# Antibody Fv designs against a Wolbachia thiamine diphosphokinase

The target is thiamine diphosphokinase from an unclassified Wolbachia, possibly a single domain of it: MPSIVTGITGGAIDHILQNINIFLSTGSIFYTPSPPMVGYTLQKGITHFFSLPKNTKISLLGIPRAQISTKGLKWELHLSNLAFPGKNSCFNRSLGNKVSVEVHSGICLAMIYLETVDDAARHHVRQVKK

The starting Fv, numbered sequentially along its heavy (H:) and light (L:) chains, is: VH: EVQLVESGGGLVQPGGSLRLSCAASGYFSPMAAINWVRQAPGKGLEWVGDIQFYFGVTNYNQNFKDRFTISRDKSKNTAYLQMNSLRAEDTAVYYCARTNNVVVGGELEYYWGQGTLVTVSS VL: DIQMTQSPSSLSASVGDRVTITCRASESIGDSRFSSLNWFQQKPGKAPKLLIYSVKYLQSGVPSRFSGSGSGTDFTLTISSLQPEDFATYYCHQISIDYEAFGQGTKVEIK

This is the structural model for those sequences.
């Protein structure tokens, strides 16, 4: 799995945006340690499942656009259009069962916040090459 | 790269208990789930339950929820199936399987162990 | 919980035959439950192997003679031209937010 750059030097927002652009174009899983978070590029036509403790923070972004439906979130989406720029579902919360995200069209970035740093994910980032 | 090895199977009497282990090698994404699936001799596959490895969230087939418990030990990269009050009908090969439940690079990864046989008889 | 019923339970076929296996869910998949459906192949003494995920997508390395289709409650696995290595048992597999289930299996045998 490809890695993600986990910070910015000097607050360069254009570098953050370019890193996200590159990551989305590769369709990968990424990890950041600060804050501890894992990100997924969700494929259209597919339902994705995550088993999460209650109140786990999850953000769903359409980049550039996505239409999605969800189950298991405090603020559910049904055939909802997400876009950058536009509306997205930031800092949504899981309800304590599996969370499902169905991507009907476009590209959806899902960001799932972890409780603590995952040292195995950090080491995996430097081991995976493709 | 990813290998799953079940262990702990064997012969046990009705009413007894047994703990199965699923030792994993290689890296799992934080959202990966370990599933327990059983197959009685000559029968089909039956989902027992799963555990999300990072958080420890479990889901169960309701037929087993009062007798079986799934857990994991992150430091040993191992999932467990604790089976209590065993019956003859629990005789099966028990598999563990790992999946990320998301598609990465056009693949939905599904890795299976080789299975461990549990025999429940008097 | 969603129950999955496969049909037929077994079939006999010759190399080159078109084979169709159906899987019926007790409740609609995708619209009301946000479910997914996979197909697995299992040969004797071996663990299952994923063929198709999310109804219709071929797993990497799976031959194009395999295809999946369906929606709602009815799903189909098709093998367009059966090969000697395809004699096996096939299972549909449903994932929803609160449950997973396998069909009972369909054994494909040499005629």
């Amino acid at each position: 799995m490809p890695s993600i750059v986990t910070g910015i030097t000097g607050g360069a927002i254009d570098h953050i945006l370019q890193n996200i652009n590159i990551f989305l174009s590769t369709g990968s899983i990424f990890y950041t340690p600060s804050p501890p978070m894992v990100g997924y590029t969700l494929q259209k036509g597919i339902t994705h499942f995550f088993s999460l403790p209650k109140n786990t923070k999850i953000s769903l972004l359409g980049i550039p656009r996505a239409q999605i439906s969800t189950k298991g979130l405090k603020w559910e989406l049904h055939l909802s259009n997400l876009a950058f720029p536009g509306k997205n579902s930031c800092f949504n919360r899981s309800l304590g069962n599996k969370v499902s995200v169905e991507v009907h069209s476009g590209i959806c970035l899902a960001m799932i916040y972890l409780e603590t740093v995952d040292d195995a994910a950090r080491h995996h980032v430097r081991q995976v090459k493709k | 790269e990813v290998q799953l090895v079940e262990s702990g199977g064997g012969l046990v009497q009705p009413g007894g208990s047994l703990r199965l282990s699923c030792a994993a090698s290689g890296y799992f994404s934080p959202m990966a789930a370990i599933n327990w699936v059983r197959q009685a001799p000559g029968k089909g596959l039956e989902w027992v339950g799963d555990i999300q490895f990072y958080f420890g969230v479990t889901n169960y087939n309701q037929n087993f929820k009062d007798r079986f418990t799934i857990s994991r030990d992150k430091s040993k990269n191992t999932a467990y199936l604790q089976m209590n009050s065993l019956r003859a009908e629990d005789t099966a090969v028990y598999y563990c399987a790992r999946t990320n439940n998301v598609v990465v690079g056009g693949e939905l990864e599904y890795y299976w162990g080789q299975g461990t046989l549990v025999t429940v008889s008097s | 919980d969603i129950q999955m019923t496969q049909s037929p339970s077994s079939l006999s076929a010759s190399v080159g035959d078109r084979v169709t296996i159906t899987c019926r869910a007790s409740e609609s998949i995708g619209d009301s439950r946000f479910s997914s459906l996979n197909w697995f192949q299992q040969k004797p003494g071996k663990a299952p192997k994923l063929l198709i995920y999310s109804v219709k997508y071929l797993q990497s390395g799976v031959p194009s003679r395999f295809s999946g289709s369906g929606s709602g409650t009815d799903f189909t696995l098709t093998i367009s031209s059966l090969q000697p290595e395809d004699f096996a048992t096939y299972y549909c597999h449903q994932i929803s937010i609160d449950y997973e289930a396998f069909g009972q299996g369909t054994k494909v045998e040499i005629k």

Every structure and effect described here is computed by structure prediction, not measured.

## H:P30R

Carrying H:P30R, the binder is predicted to attach much less firmly. In the starting sequence, H:Pro30 of CDR-H1 rests against target Val38. With arginine there, no reliable pose emerges. A long, charged side chain may suit this nonpolar contact poorly, or the loop may need proline's rigidity. The starting sequence remains the parent sequence, the best so far.

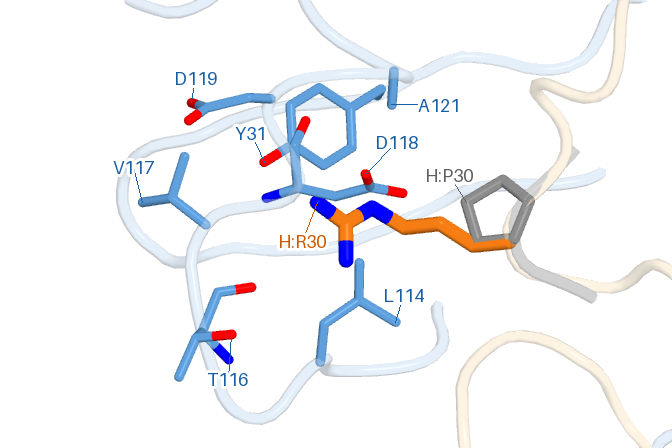
H:P30R laid onto the earlier pose near target Tyr31, Leu114 and Asp118, with the old side chain gray, the new one orange and target residues blue. Dashes in these pictures mark polar contacts in a single prediction; the text follows the consensus of the predictions, so the two can differ.

## H:N101L/L:F34L

With H:N101L/L:F34L, the binder is predicted to hold the target more tightly. H:Asn101 in CDR-H3 lies against target Phe49. Leucine keeps that contact, adds a backbone-to-backbone hydrogen bond with it and reaches target Lys98. In CDR-L1, L:Phe34 touches target Ser69, Thr70 and Lys71, whereas L:Leu34 finds no steady partner.

The pose shifts, and H:Val103 gains a backbone hydrogen bond to target His48. Leucine plausibly suits an aromatic neighbor better than asparagine does, but neither mutation is tested alone. Both enter the parent sequence.

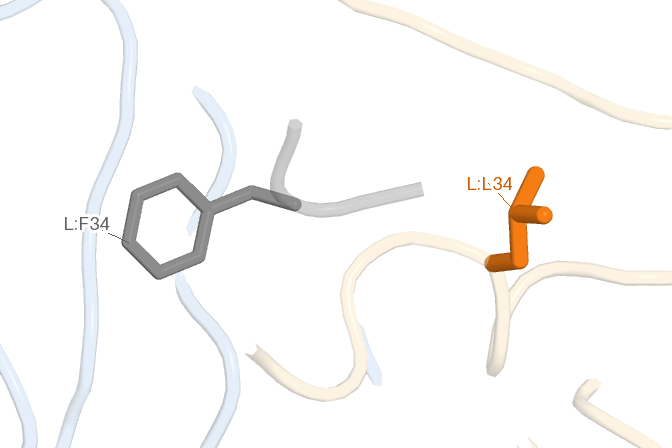
L:F34L, with the old binder laid onto the new pose and no target residue near enough to draw.

## H:Y54F

H:Y54F matches the parent sequence in predicted binding, more or less. In CDR-H2, H:Tyr54 contacts target Leu114 and Ala121, while phenylalanine meets target His124 instead. The hydroxyl seems dispensable in this pose, with the ring finding another surface. Tyrosine stays.

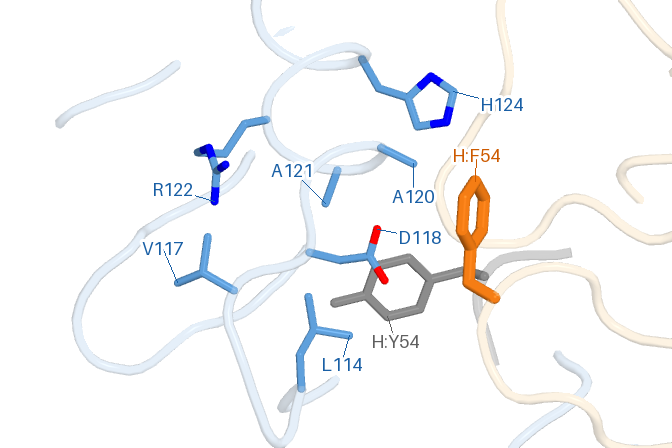
H:Y54F with target Leu114, Ala121 and His124.

## L:Y57N/L:I95Y

What L:Y57N/L:I95Y does is sharply reduce predicted binding. L:Tyr57 in CDR-L2 covers target Ile46, but the smaller, polar asparagine only grazes Gly45 and Ile46. In CDR-L3, tyrosine at L:95 meets target Phe49 just as isoleucine does.

The pose moves, and the hydrogen bond from H:Val103 to target His48 disappears. Uncovering Ile46 or crowding Phe49 could each be responsible. Neither mutation is kept.

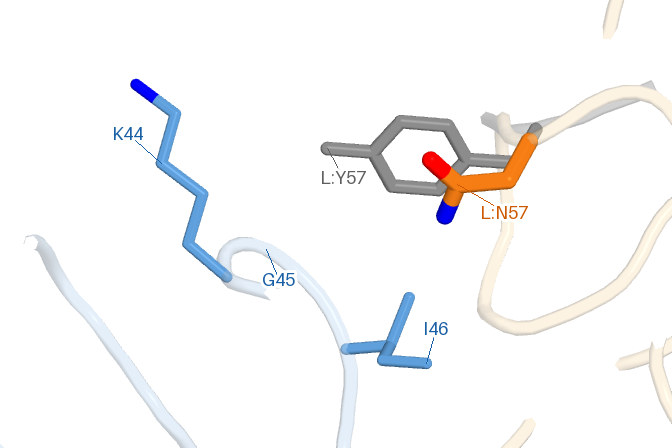
L:Y57N with target Lys44, Gly45 and Ile46.

## H:L101M

With H:L101M introduced, predicted affinity falls. Methionine preserves leucine's packing and backbone hydrogen bond with target Phe49 but loses the contact with Lys98. A salt bridge from L:Glu100 to that lysine appears without making up the difference. Branched leucine may fit this site better than a flexible, unbranched chain, and it stays.

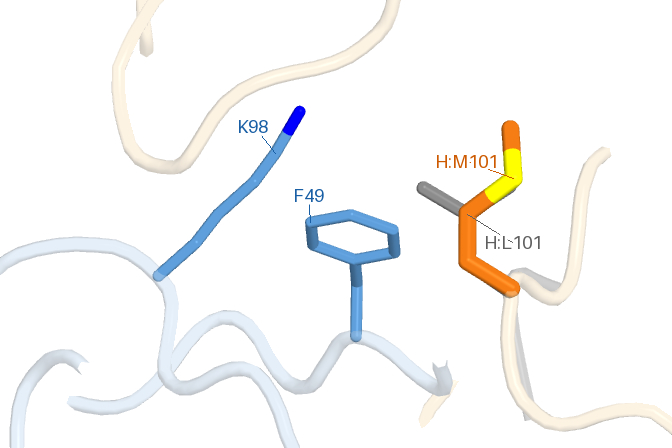
H:L101M with target Phe49 and Lys98.

## L:S32Y/L:S36A/L:D98Y

Owing to L:S32Y/L:S36A/L:D98Y, the modelled complex strengthens. L:Ser32 only brushes target Glu102 and His104, while tyrosine reaches Ser69 and His78. L:Ala36 retains serine's contact with target Phe49, and L:Tyr98 retains aspartate's contact with target Asn97. L:Ile97 also gains target Ser100, while H:Leu101 leaves Lys98.

A broader aromatic surface and a less polar neighbor for Phe49 are both plausible benefits, though their shares cannot be separated. All three mutations join the parent sequence.

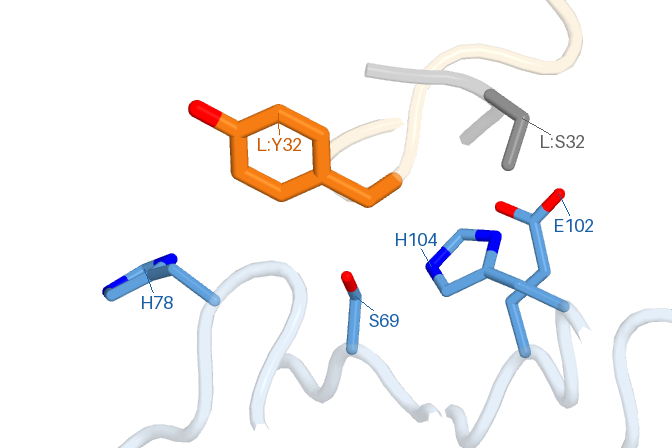
L:S32Y with target Ser69, His78, Glu102 and His104.

## H:P30T/H:Y54R/H:L101Y

Carrying H:P30T/H:Y54R/H:L101Y, the binder is expected to attach far less firmly. In the parent sequence, H:Pro30 touches target Tyr31, Val38 and Leu114. H:Tyr54 lies against target Leu114 and Asp118 and hydrogen-bonds to the Thr116 backbone, while H:Leu101 holds target Phe49.

The design yields no trustworthy pose, so the new contacts are unknown. It disturbs all three heavy-chain loops at once, and no single mutation can be blamed. All are discarded.

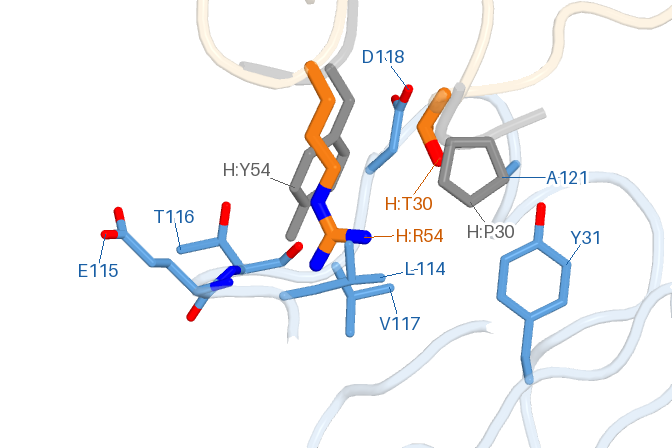
H:P30T and H:Y54R laid onto the earlier pose near target Tyr31, Leu114, Thr116 and Asp118.

## H:V102T

With H:V102T, the binder is predicted to grip more loosely. H:Val102 in CDR-H3 sits against target Tyr40 and Phe50. Threonine keeps both, touches His48 and hydrogen-bonds to the Phe49 backbone, but neighboring H:Val103 loses its backbone bond to target His48.

The two side chains are similar in shape, so the likely cost is placing a hydroxyl among aromatic rings. A new hydrogen bond need not be a net gain. Valine stays.

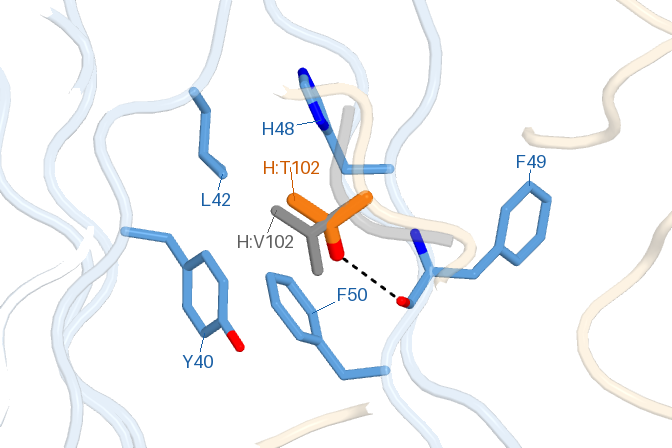
H:V102T with target Tyr40, His48, Phe49 and Phe50.

## L:I29S

L:I29S outperforms the parent sequence in predicted binding. Neither isoleucine nor serine at this CDR-L1 position contacts the target steadily. The gains lie elsewhere: L:Asp31 meets target Lys71, L:Tyr32 meets Thr47, and H:Val103 packs against His48. The effect is presumably indirect, with the smaller residue letting the loop settle differently. Serine is carried forward.

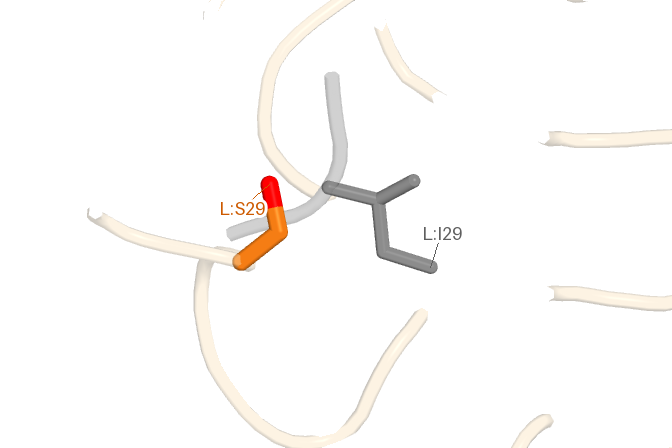
L:I29S, with no target residue near enough to draw.

## H:S29G/L:I95L

The predicted effect of H:S29G/L:I95L is to reduce binding. H:Ser29 makes glancing contact with target Tyr40, which glycine gives up. Leucine at L:95 still meets target Phe49.

H:Tyr27 gains target Ala120 and Ala121, but L:Asp31 loses Lys71, L:Tyr32 loses Thr47 and H:Val57 loses Leu52. Glycine's flexibility or leucine's different branching might unsettle the loops. The parent sequence is unchanged.

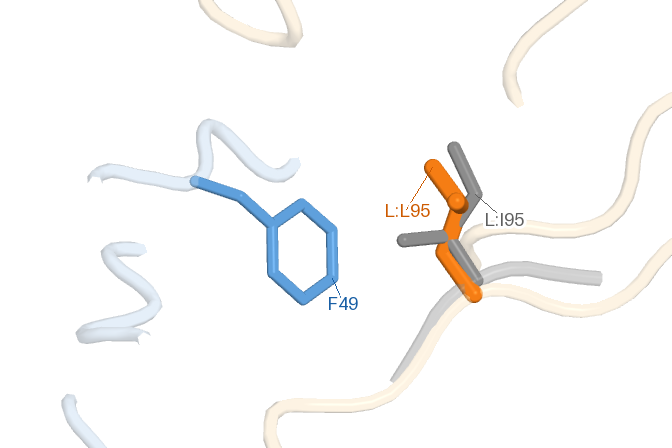
L:I95L with target Phe49.

## H:F28L/H:V104I/L:I95L

With H:F28L/H:V104I/L:I95L introduced, computed affinity drops. Leucine at H:28 gives up phenylalanine's faint contact with target His123. H:Ile104 keeps valine's contacts with target Ile29 and Tyr40 and adds Pro2, while L:Leu95 stays on target Phe49.

Elsewhere, H:Pro30 loses target Val38, H:Val103 loses its packing against His48 and L:Asp31 loses Lys71. L:I95L appears in both this design and the last, which makes it suspect, but it is never tested alone. None of these mutations is kept.

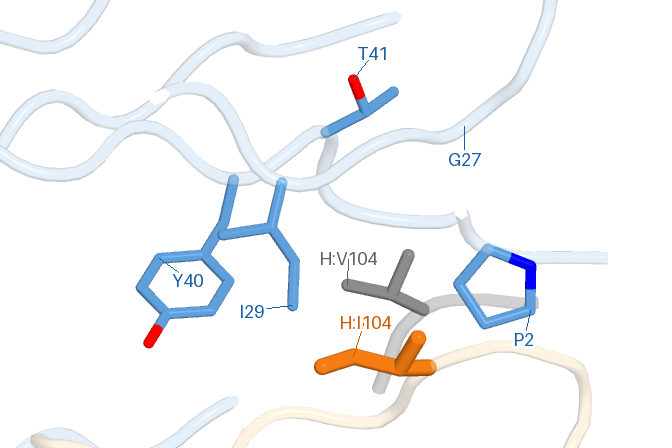
H:V104I with target Pro2, Ile29 and Tyr40.

## H:V57P/H:V102W

Owing to H:V57P/H:V102W, the predicted complex weakens greatly. H:Val57 in CDR-H2 normally rests on target Leu52 and Pro53, and H:Val102 on Tyr40 and Phe50. No dependable pose is found for the design. Proline could distort CDR-H2, and tryptophan could overfill a space suited to valine. Both valines stay.

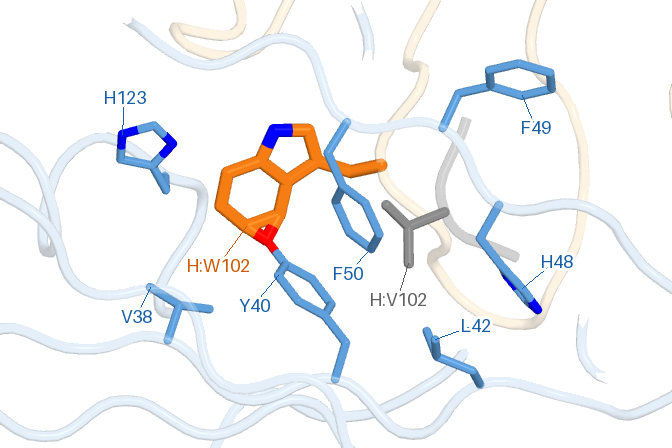
H:V102W with target Tyr40, His48, Phe49 and Phe50.

## H:Y27R/L:Y32G

Carrying H:Y27R/L:Y32G, the binder is predicted to attach about as firmly as before. Arginine takes over H:Tyr27's contact with target His123. Glycine gives up L:Tyr32's packing against target Thr47, Phe49, Lys71, Ser100 and Glu102, along with its hydrogen bond to Ser100. L:Asp31 trades packing on target Lys71 for a backbone hydrogen bond to Glu102, bringing like charges close.

These contacts do not explain the even result. The tyrosine may matter less than it appears to, or the mutations may offset each other. Neither is adopted.

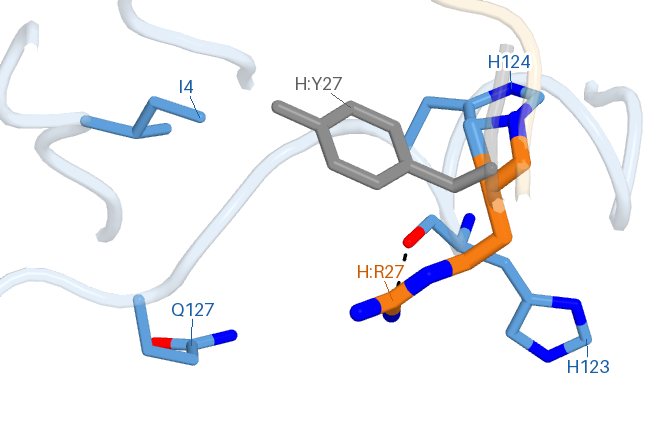
H:Y27R with target Ile4, His123, His124 and Gln127.

## H:Y27H/L:Y53S

With H:Y27H/L:Y53S, the binder is expected to hold much more loosely. Histidine at H:27 only skims target His123 and Gln127, where tyrosine lies against His123. Serine at framework position L:53 abandons tyrosine's contact with target Ile46, and L:Tyr32 also slips off Thr47 and Phe49.

Since H:27 appears to tolerate arginine, losing the ring over Ile46 is an attractive explanation, though it is not isolated. Both tyrosines stay.

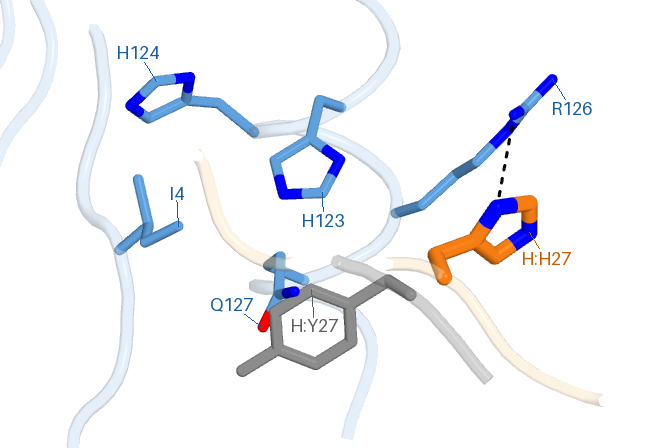
H:Y27H with target His123, His124 and Gln127.

## H:N100G

H:N100G underperforms the parent sequence in predicted binding. H:Asn100 hardly reaches target Tyr40, and glycine has no steady contact. Yet H:Val103 loses both its packing and its backbone hydrogen bond with target His48, and H:Met31 loses Leu52. Asparagine probably helps hold CDR-H3 in shape, which flexible glycine would do less well. It is retained.

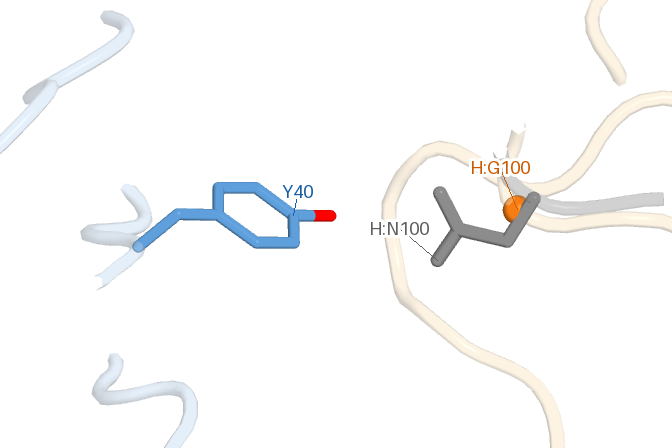
H:N100G with target Tyr40.

## H:F55H/L:Y57S

What H:F55H/L:Y57S does is cut predicted binding severely. H:Phe55 in CDR-H2 spans target Leu52, Pro53, Leu114 and Glu115, while the smaller, more polar histidine keeps only Pro53. Serine at L:57 loses tyrosine's contact with target Ile46, and L:Tyr32 leaves Phe49 and Ser100. Nonpolar cover shrinks at two separate patches, and either could account for the loss. Neither mutation is kept.

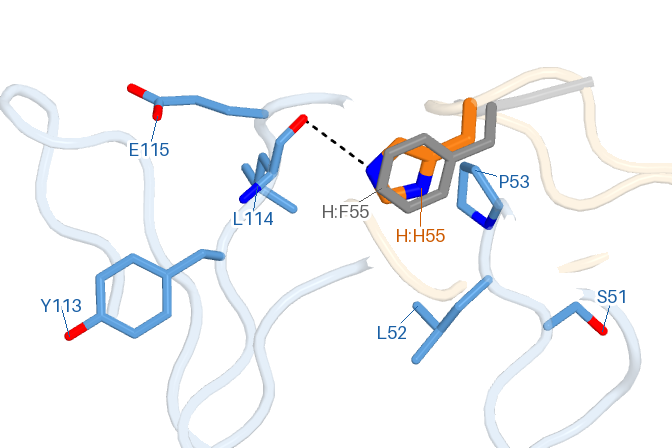
H:F55H with target Leu52, Pro53, Leu114 and Glu115.

## The final sequence

The best design overall is the one made by adding L:I29S. It carries H:N101L and L:I29S/L:S32Y/L:F34L/L:S36A/L:D98Y, has a confidently modelled interface and is predicted to bind far better than the start.

Its sequence is: VH: EVQLVESGGGLVQPGGSLRLSCAASGYFSPMAAINWVRQAPGKGLEWVGDIQFYFGVTNYNQNFKDRFTISRDKSKNTAYLQMNSLRAEDTAVYYCARTNLVVVGGELEYYWGQGTLVTVSS VL: DIQMTQSPSSLSASVGDRVTITCRASESSGDYRLSALNWFQQKPGKAPKLLIYSVKYLQSGVPSRFSGSGSGTDFTLTISSLQPEDFATYYCHQISIYYEAFGQGTKVEIK

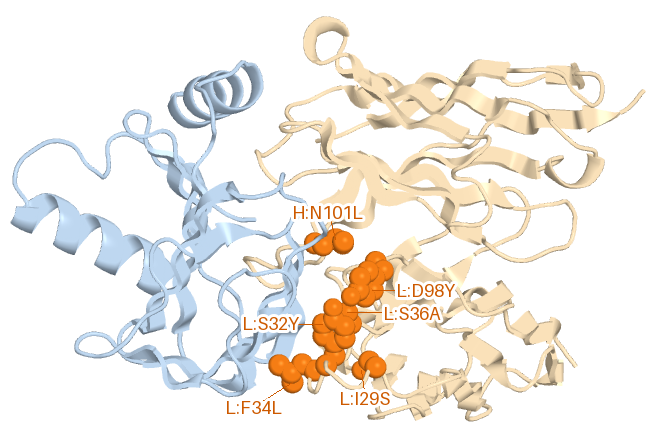
The final complex, with the target pale blue, the binder pale orange and side chains that differ from the start as orange spheres.

## What this target wants from a binder

The predictions favor nonpolar packing along the target stretch from Ile46 to Pro53, supported by backbone hydrogen bonds. Target Phe49 is central, surrounded by H:Leu101, L:Tyr32, L:Ala36, L:Ile95 and L:Ile97. Leucine is preferred to methionine at H:101, and valine to threonine at H:102, against target Tyr40 and Phe50. The backbone bond from H:Val103 to target His48 vanishes in several weaker designs and seems worth preserving.

On the flanks, the predictions favor aromatic rings: L:Tyr53 and L:Tyr57 over target Ile46, and H:Phe55 over Leu52, Pro53 and Leu114. Every design that shrinks one of these fares much worse, although each also carries another mutation. H:Asp50 supplies a salt bridge to target Lys98 but is never varied. H:54 accepts tyrosine or phenylalanine.

Residues with little direct contact matter too, probably through loop shape. The predictions favor serine at L:29 and asparagine at H:100, and in the final model CDR-L1 lies against the target, with even L:Leu34 now reaching Ile46 and His104. They argue against replacing H:Pro30, putting glycine at H:100, adding polarity at H:102 or trading the flanking rings for smaller polar side chains.